Shaping a nanobody against a bacterial adenylyltransferase

The target is a molybdopterin/thiamine biosynthesis adenylyltransferase from the Rhizobium/Agrobacterium group: MLAEDEHLSEASDRNAVFLSALCAGPRDLAGFQDTDFVIVGCGGLGSQIAVQLAALGAHNFFLVDGDRIDESNLNRLTWATRQDVGQLKTDRLASYLSSRFSATVLTLPEFATGSEAVRLIMAYARNPFLVLAGDNASLARQFLTAYHAFSAAFPPYLHVGYVGAHCIAGPLVARPDDACPFCNSAAEVANDSGFVAPSALANNALIAGFAVSQIAMERLTRRSILCGHRWLFDLRTGRAGLRSISKHPECKVCHP

The starting binder is a nanobody: QVQLVESGGGLVQPGGSLRLSCAASGFSFSNSEMNWYRQVPGQGLEWVTSIETDGSTKYADSVKGRFTVSRDNPKSTVSLQMNSLKPEDTGVYYCMALEQLNYRRLHWGQGTQVTVSS

A model of the two together, with the target as the first chain:
């Protein structure tokens, strides 16, 4: 009936082929599969990253968001229906991940606002990798300030969001010398007061796909092109770009 | 609306005793693992003890034999009896719940201060 070798009949077999190709050779997948993925912000970008990580074989999630599903969210939350409007994003996403992928999910239905969220994450996530996908730059700055101050051996994280109208992935911060999202780029995050980012499933899923691939590479090889960079894809032209971010030696966020 | 309200903290001399209580509402207490954590000044949360839905308990090595956790499901309360207190037990004690659904939902309280000082 089924041969185990070259006959890739299970989803996990297909993921192993993909990850081997991505990482230029076979890898012990435990570095990825046993990671506790902490998703801070469960909107269009954050939840797409969570769903794609789960589909790729990630098993453990910690979802952090205080927000509820709004009707305007339905254009990009593939796991939500109109009947879910008014319910917590963390509850509905957790139910989806656990039912669809048998994922182990913990939720904190609060906005991440500094040292309390950091303390809870560090208490409950044993092998964390954080995805920062909130759309509030002030809250992200506060959270990261507390996160970098908590320990010199902080867990790695990836920022996703918007710079102006462009959906972006990066930077990924895994080492003390890696530039954080606020090194030399604070002006880009601060200048869009009142701007409604053009968020749809099309751009969120595309950016999430690249982000998830780079997360897997970092977890399996400890390398990613998103260290020191933001990646964007221009949907109108089909061109991708990497934008460098230099480490700021006196950054008020990552060099407290 | 979810609430976890801790009480019973205070100042006590080394060797003394305190009993902490946590009143829960707004979630399924009987389907929740209950935990006590403490925050040592300047650092993160330290796990102290857990009590499962079936009443089974676990304790951090630093408190075994001195602390006893119990729960009262009809009253939706969890208690922590702390005996033979040491200065190292000083901290803010938080009641935390892991509510079991198809996933686990974390609830936590505001904390109560315990100070052990001569």
């Amino acid at each position: 009936m089924l041969a185990e070798d070259e006959h890739l009949s299970e989803a996990s077999d297909r993921n192993a082929v993909f990850l081997s190709a991505l990482c230029a050779g076979p890898r012990d997948l435990a570095g990825f599969q046993d990671t506790d993925f902490v998703i801070v912000g469960c909107g269009g970008l954050g939840s797409q990253i969570a769903v794609q990580l789960a589909a790729l074989g990630a098993h453990n999630f910690f979802l952090v968001d205080g927000d509820r599903i709004d009707e305007s969210n339905l254009n990009r939350l593939t796991w939500a229906t109109r009947q879910d409007v008014g319910q917590l994003k963390t509850d509905r996403l957790a139910s989806y991940l656990s039912s669809r992928f048998s994922a182990t999910v913990l939720t904190l239905p609060e906005f991440a606002t500094g040292s309390e969220a950091v303390r809870l994450i560090m208490a409950y996530a044993r092998n964390p990798f954080l995805v920062l996908a909130g759309d509030n730059a002030s809250l992200a700055r506060q959270f990261l300030t507390a996160y970098h101050a908590f320990s010199a051996a902080f867990p790695p994280y990836l920022h996703v969001g918007y710079v102006g109208a462009h959906c972006i992935a990066g930077p990924l911060v895994a080492r003390p010398d890696d530039a954080c999202p606020f090194c030399n780029s604070a002006a880009e995050v601060a200048n869009d007061s009142g701007f409604v980012a053009p968020s749809a499933l099309a751009n969120n899923a595309l950016i999430a796909g690249f982000a998830v691939s780079q997360i897997a590479m970092e977890r399996l090889t400890r390398r990613s092109i998103l260290c020191g960079h933001r990646w964007l894809f221009d949907l109108r032209t089909g061109r991708a770009g990497l934008r460098s971010i230099s480490k700021h030696p006196e950054c008020k966020v990552c060099h407290p | 609306q979810v609430q976890l309200v801790e009480s019973g903290g205070g100042l006590v001399q080394p060797g003394g005793s305190l009993r902490l209580s946590c009143a829960a509402s707004g979630f399924s207490f009987s389907n929740s693992e209950m935990n006590w954590y403490r925050q040592v000044p300047g650092q993160g949360l330290e796990w102290v003890t857990s009590i499962e839905t079936d009443g089974s308990t676990k304790y951090a090595d630093s408190v075994k034999g001195r602390f006893t956790v119990s729960r009262d499901n009809p009253k939706s309360t969890v208690s922590l009896q702390m005996n033979s207190l040491k200065p190292e037990d000083t901290g803010v004690y938080y009641c935390m719940a892991l509510e079991q659904l198809n996933y686990r939902r974390l609830h936590w309280g505001q904390g109560t201060q315990v100070t052990v000082s001569s």

The target site includes a strand (Val105 to Leu108), the following loop, and helical stretches spanning Asp91 to Ser98 and Glu116 to Tyr124. The binder's CDR3 loop pairs with the strand, backbone to backbone, while its framework meets the second helical stretch. Numbering is sequential along each chain, not by antibody convention.

All structures and binding effects here, however believable, are computed rather than measured. Each step mutates the template, meaning the best design so far.

What happens when binder Leu106 changes to Tyr? The leucine touches the target's own Leu106 and Tyr124, and its backbone pairs with target Thr107. Computed binding goes down sharply. No reliable complex emerges, perhaps because the ring is too bulky beside the paired strands.

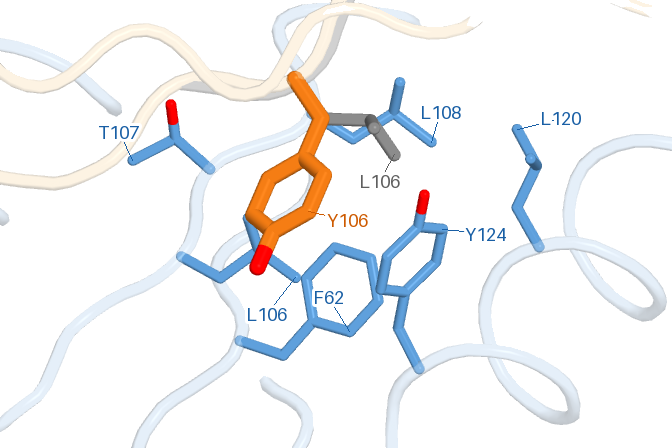
Leu106 to Tyr is overlaid on the template's pose near target Leu106 and Tyr124, with the old side chain gray, the new orange and target residues blue. These views use one predicted model apiece and draw its polar contacts as dashes; the description keeps to bonds found in a majority of the models.

How does binder Tyr103 to Leu fare? The tyrosine hydrogen-bonds to target Asp91 and lies against it, Ala94, Ser95, Val105 and Thr107. The variant scores below the template. Leucine reaches only target Asp91 and Ala94, and probably cannot span helix and strand as the ring does.

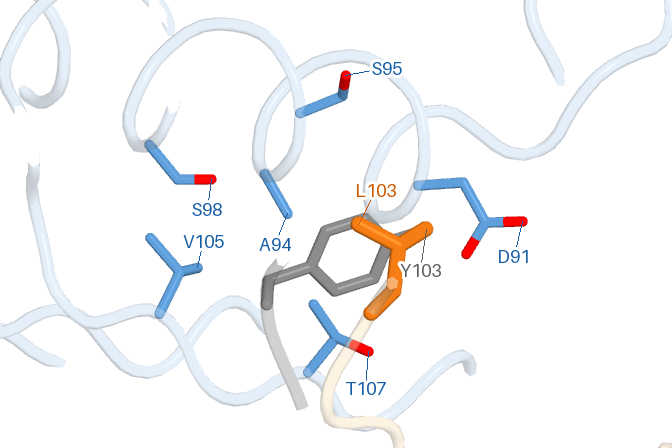
Tyr103 to Leu is shown with target Asp91, Ala94 and Val105.

What about binder Leu106 to Trp, replacing the leucine that meets target Leu106 and Tyr124? This scores far below the template. The binder has no convincing placement, and crowding is again a plausible cause.

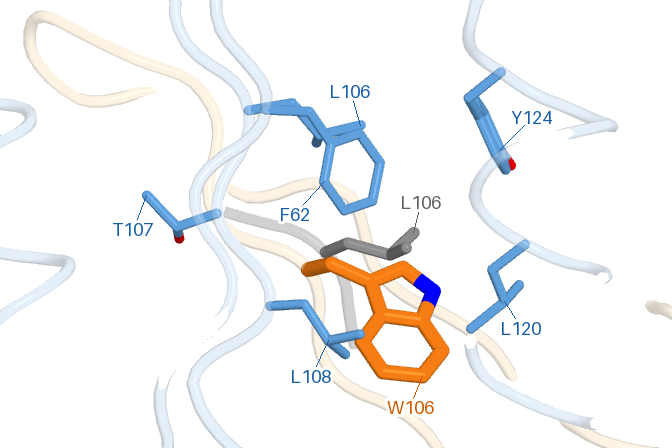
Leu106 to Trp appears among target Phe62, Leu106 and Tyr124.

What follows from pairing binder Leu98 to Trp with Tyr103 to Phe? The leucine touches target Tyr124, while the tyrosine spans helix and strand and bonds to target Asp91. Computed binding goes down steeply. With no dependable structure and two mutations, this step alone cannot assign blame.

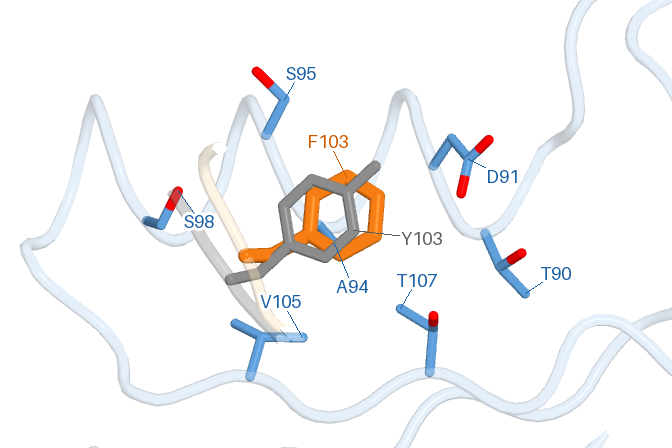
Tyr103 to Phe is overlaid on the template's pose beside target Asp91 and Ala94.

How do binder Asn102 to Asp and Tyr103 to Phe work together? The asparagine makes a backbone hydrogen bond to target Ser98, and the tyrosine bonds to target Asp91. Computed binding goes up, and both mutations enter the template. Asp102 keeps the backbone bond and adds a hydrogen bond to target Ser95. Phe103 loses the bond to Asp91 but retains the ring's other contacts, so the hydroxyl seems dispensable. That makes Trp98 the likelier culprit in the previous step.

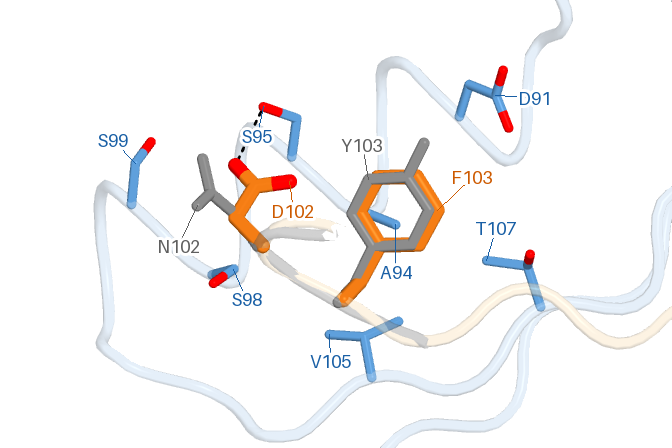
Asn102 to Asp and Tyr103 to Phe are shown with target Asp91, Ser95 and Ser98.

What if binder Phe103 to Leu accompanies Leu106 to Trp? The phenylalanine covers helix and strand, and the original leucine now touches target Leu108 and Tyr124. The pair scores far below the template. No trustworthy complex is predicted, in keeping with the earlier setbacks for each replacement alone.

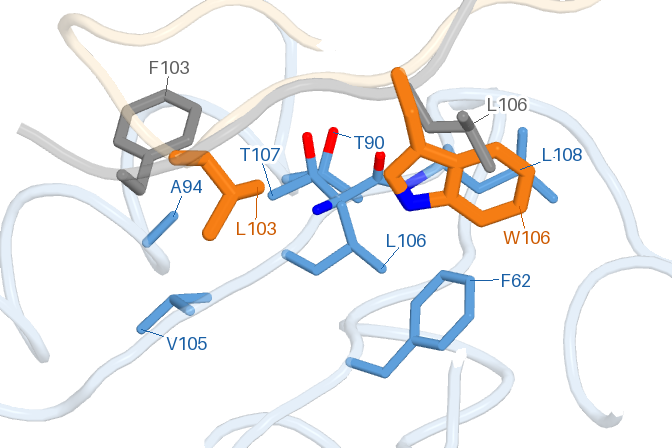
Phe103 to Leu and Leu106 to Trp are overlaid on the template's pose near target Phe62, Ala94 and Thr107.

What does binder Phe103 to Thr do to a position touching target Asp91, Ala94, Ser95, Val105 and Thr107? Computed binding goes down a long way. The binder's placement becomes uncertain, and a short, polar side chain probably leaves much of that patch uncovered.

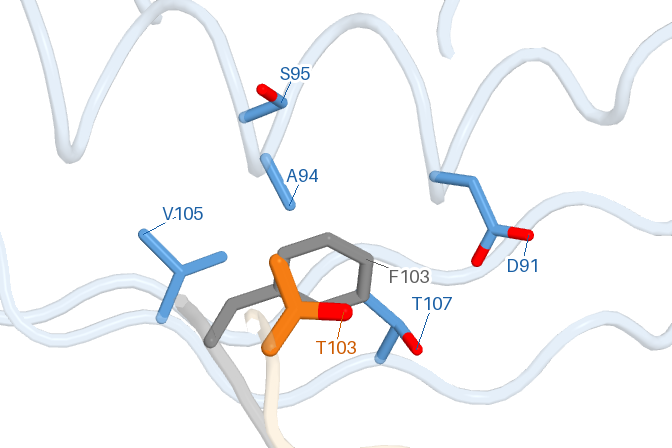
Phe103 to Thr appears with target Asp91, Ala94 and Val105.

How does binder Arg105 to Gln compare? The arginine forms a salt bridge with target Asp91 and rests on target Pro109. The variant scores far below the template. Glutamine still touches Pro109 and hydrogen-bonds to target Asp91 and Thr107, while binder Asp102 loses contact with target Ser95. Neutral hydrogen bonds seem a poor substitute for paired charges here.

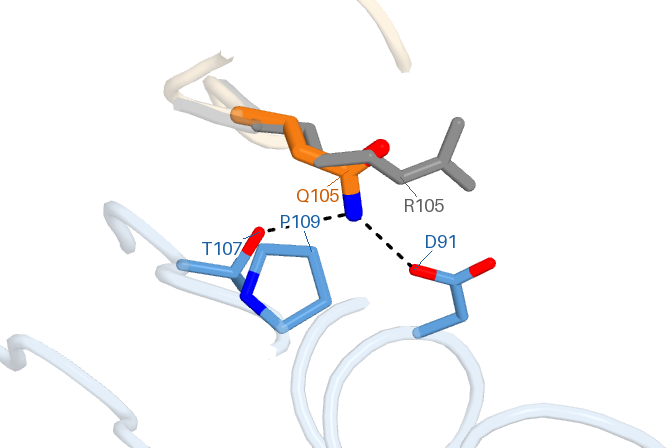
Arg105 to Gln is shown with target Asp91, Thr107 and Pro109.

What comes of binder Leu98 to Ile with Arg104 to Ser? The leucine touches target Tyr124, and the arginine's backbone pairs with target Val105 and Thr107. Computed binding goes down heavily. There is no reliable structure to interpret. Serine could make the same backbone bonds but might favor another loop shape, and either mutation could be responsible.

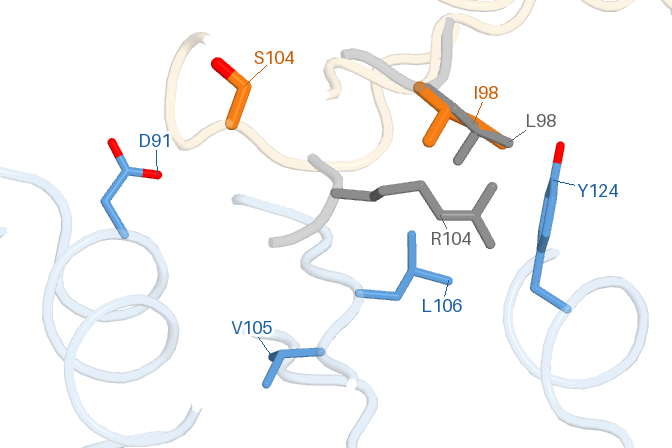
Leu98 to Ile and Arg104 to Ser are overlaid on the template's pose near target Val105 and Tyr124.

What happens with binder Gln100 to Lys, where the glutamine has no lasting target contact? Computed binding is essentially unchanged, and the template keeps glutamine. Lysine finds no regular partner either, which probably explains why the added charge matters little.

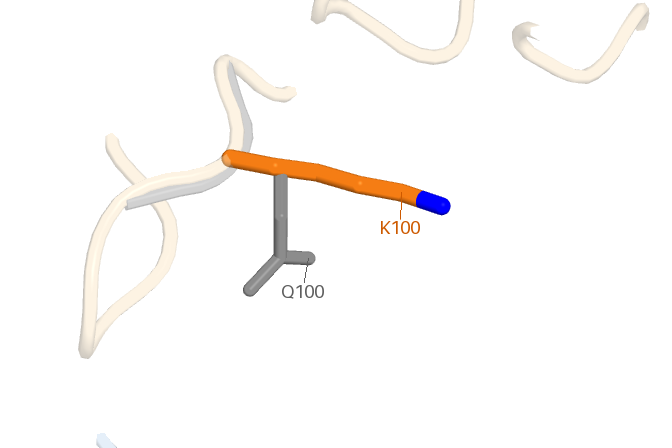
Gln100 to Lys is shown with no target residue near enough to draw.

How does binder Phe103 to Met fare, replacing the ring between the target's helix and strand? It scores far below the template. Methionine touches only target Asp91, and binder Asp102 loses target Ser95. Being hydrophobic appears insufficient without the ring's broad, flat face.

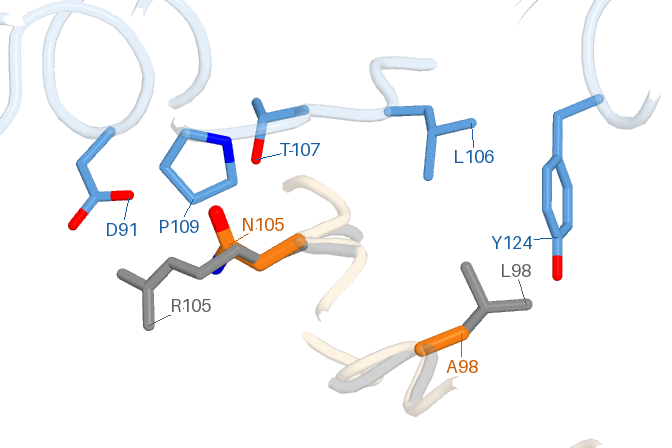
Leu98 to Ala and Arg105 to Asn are overlaid on the template's pose near target Asp91, Pro109 and Tyr124.



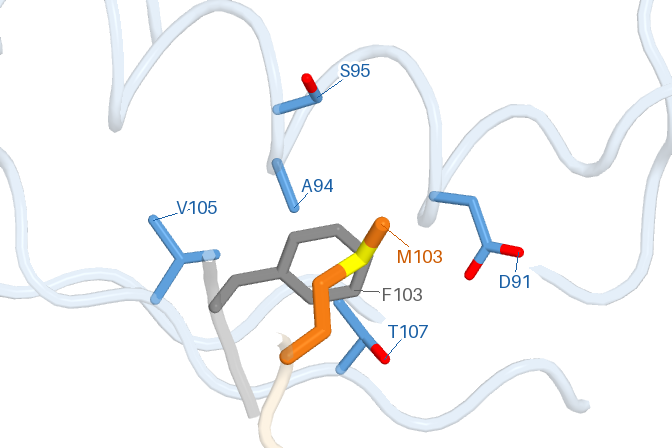
Phe103 to Met appears with target Asp91, Ser95 and Val105.

And what of binder Leu98 to Ala with Arg105 to Asn, tried on this same template just before the methionine step? The leucine touches target Tyr124, and the arginine pairs with target Asp91. Computed binding goes down sharply. No convincing complex emerges, and the lost hydrophobic bulk, the lost charge or both may be responsible.

What does binder Met96 to Ile do? The methionine lies against target Leu120 and Tyr124. The variant scores above the template and replaces it. Isoleucine touches only Tyr124, while binder Leu106 trades target Leu108 for target Leu106. These contacts do not explain the gain, though a stiffer, branched residue might steady the base of CDR3.

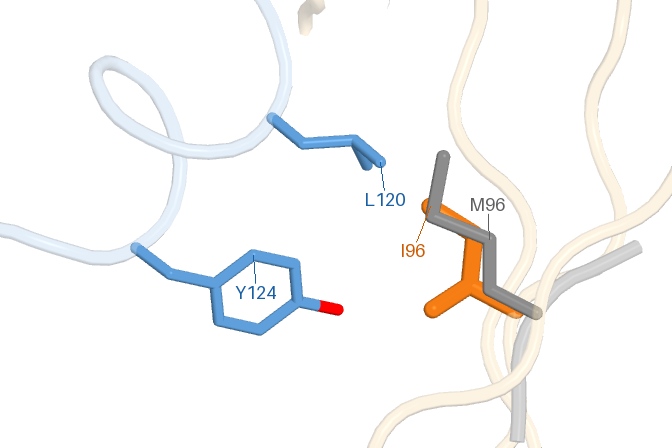
Met96 to Ile is shown with target Leu120 and Tyr124.

What if binder Asp102 to Asn comes with Arg105 to His? The aspartate bonds to target Ser95 and Ser98, and the arginine makes the salt bridge to target Asp91. Computed binding goes down steeply. Asn102 keeps both bonds, and His105 touches target Pro109 but offers Asp91 only a hydrogen bond. Histidine is mostly uncharged at neutral pH, so the missing charge is again suspect.

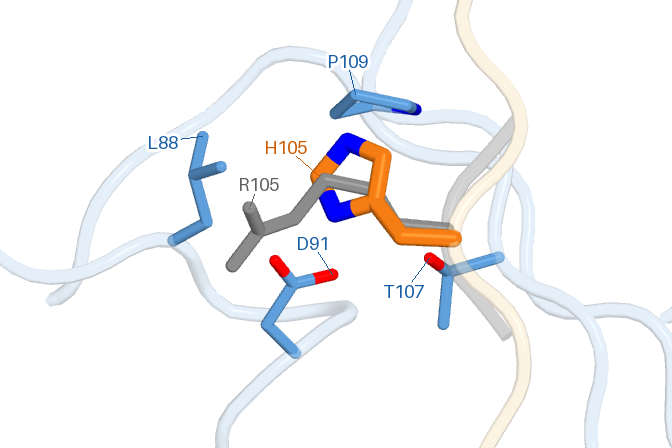
Arg105 to His appears with target Asp91, Thr107 and Pro109.

How does binder Leu106 to Phe compare? The leucine now touches target Leu106, Leu120 and Tyr124. The variant scores far below the template. Phenylalanine keeps those contacts and the backbone pairing, and also presses against target Phe62, Thr107 and Leu108, but binder Ile96 loses target Tyr124. As with the other rings here, extra bulk may disturb the surrounding fit.

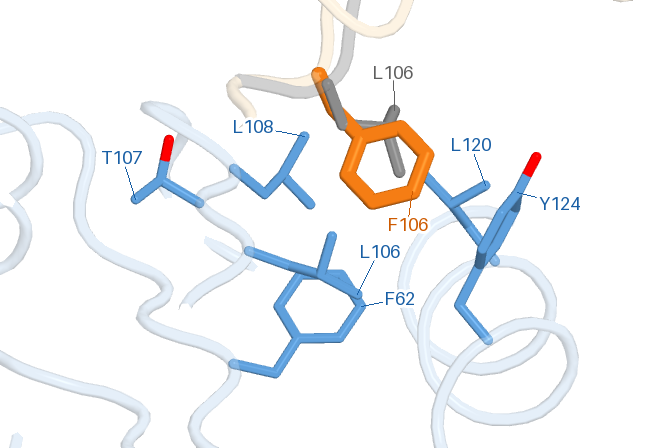
Leu106 to Phe is shown among target Phe62, Leu108, Leu120 and Tyr124.

What does binder Asp102 to Asn do alone, at a position bonded to target Ser95 and Ser98? It scores about level with the template, which keeps aspartate. Asparagine preserves both bonds and adds one to target Ser99. This points to His105 as the cause of the recent paired loss, and suggests that Phe103 supplies the earlier paired gain.

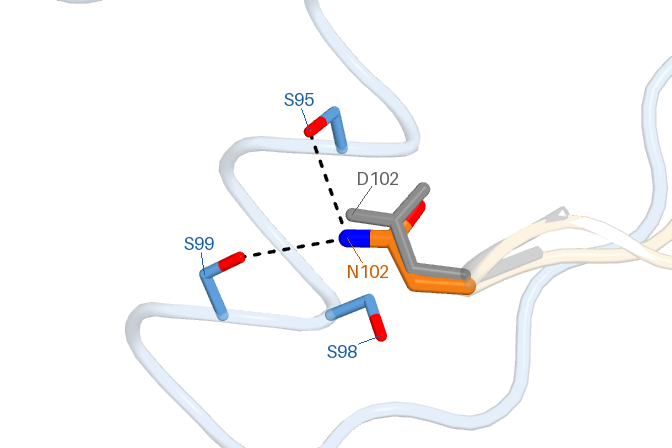
Asp102 to Asn appears with target Ser95, Ser98 and Ser99.

The best design carries Met96 to Ile, Asn102 to Asp and Tyr103 to Phe, and scores far above the start, with a confidently predicted interface: QVQLVESGGGLVQPGGSLRLSCAASGFSFSNSEMNWYRQVPGQGLEWVTSIETDGSTKYADSVKGRFTVSRDNPKSTVSLQMNSLKPEDTGVYYCIALEQLDFRRLHWGQGTQVTVSS

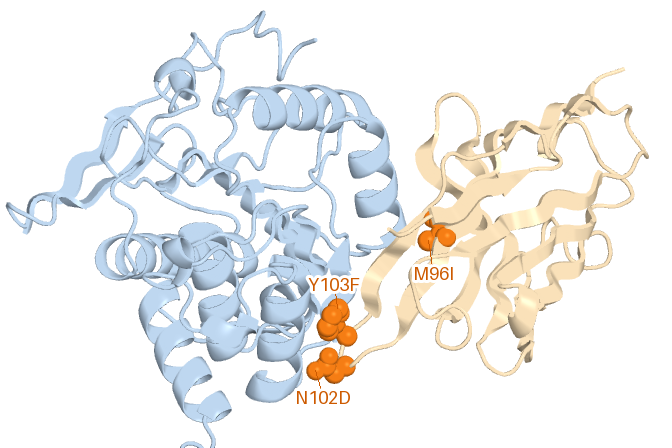
The whole complex shows the target in pale blue, the binder in pale orange and the mutated side chains as orange spheres.

Against this target, the predictions favor a CDR3 whose residues 104 and 106 pair their backbones with the target strand. On the binder, they favor phenylalanine at 103 to span helix and strand, arginine at 105 to meet target Asp91, and leucine at 106. Binder Ile96, Leu98 and Tyr37 gather around target Tyr124, while binder Leu45 and Trp108 cover target Leu120, although these framework residues are untested. Binder position 102 accepts Asp or Asn, and 100 accepts Gln or Lys. The predictions argue against aromatic rings at 106, nonaromatic residues at 103 and neutral residues at 105. Changes at 98 and 104 also call for caution, though they fare badly only in pairs and are never tested alone.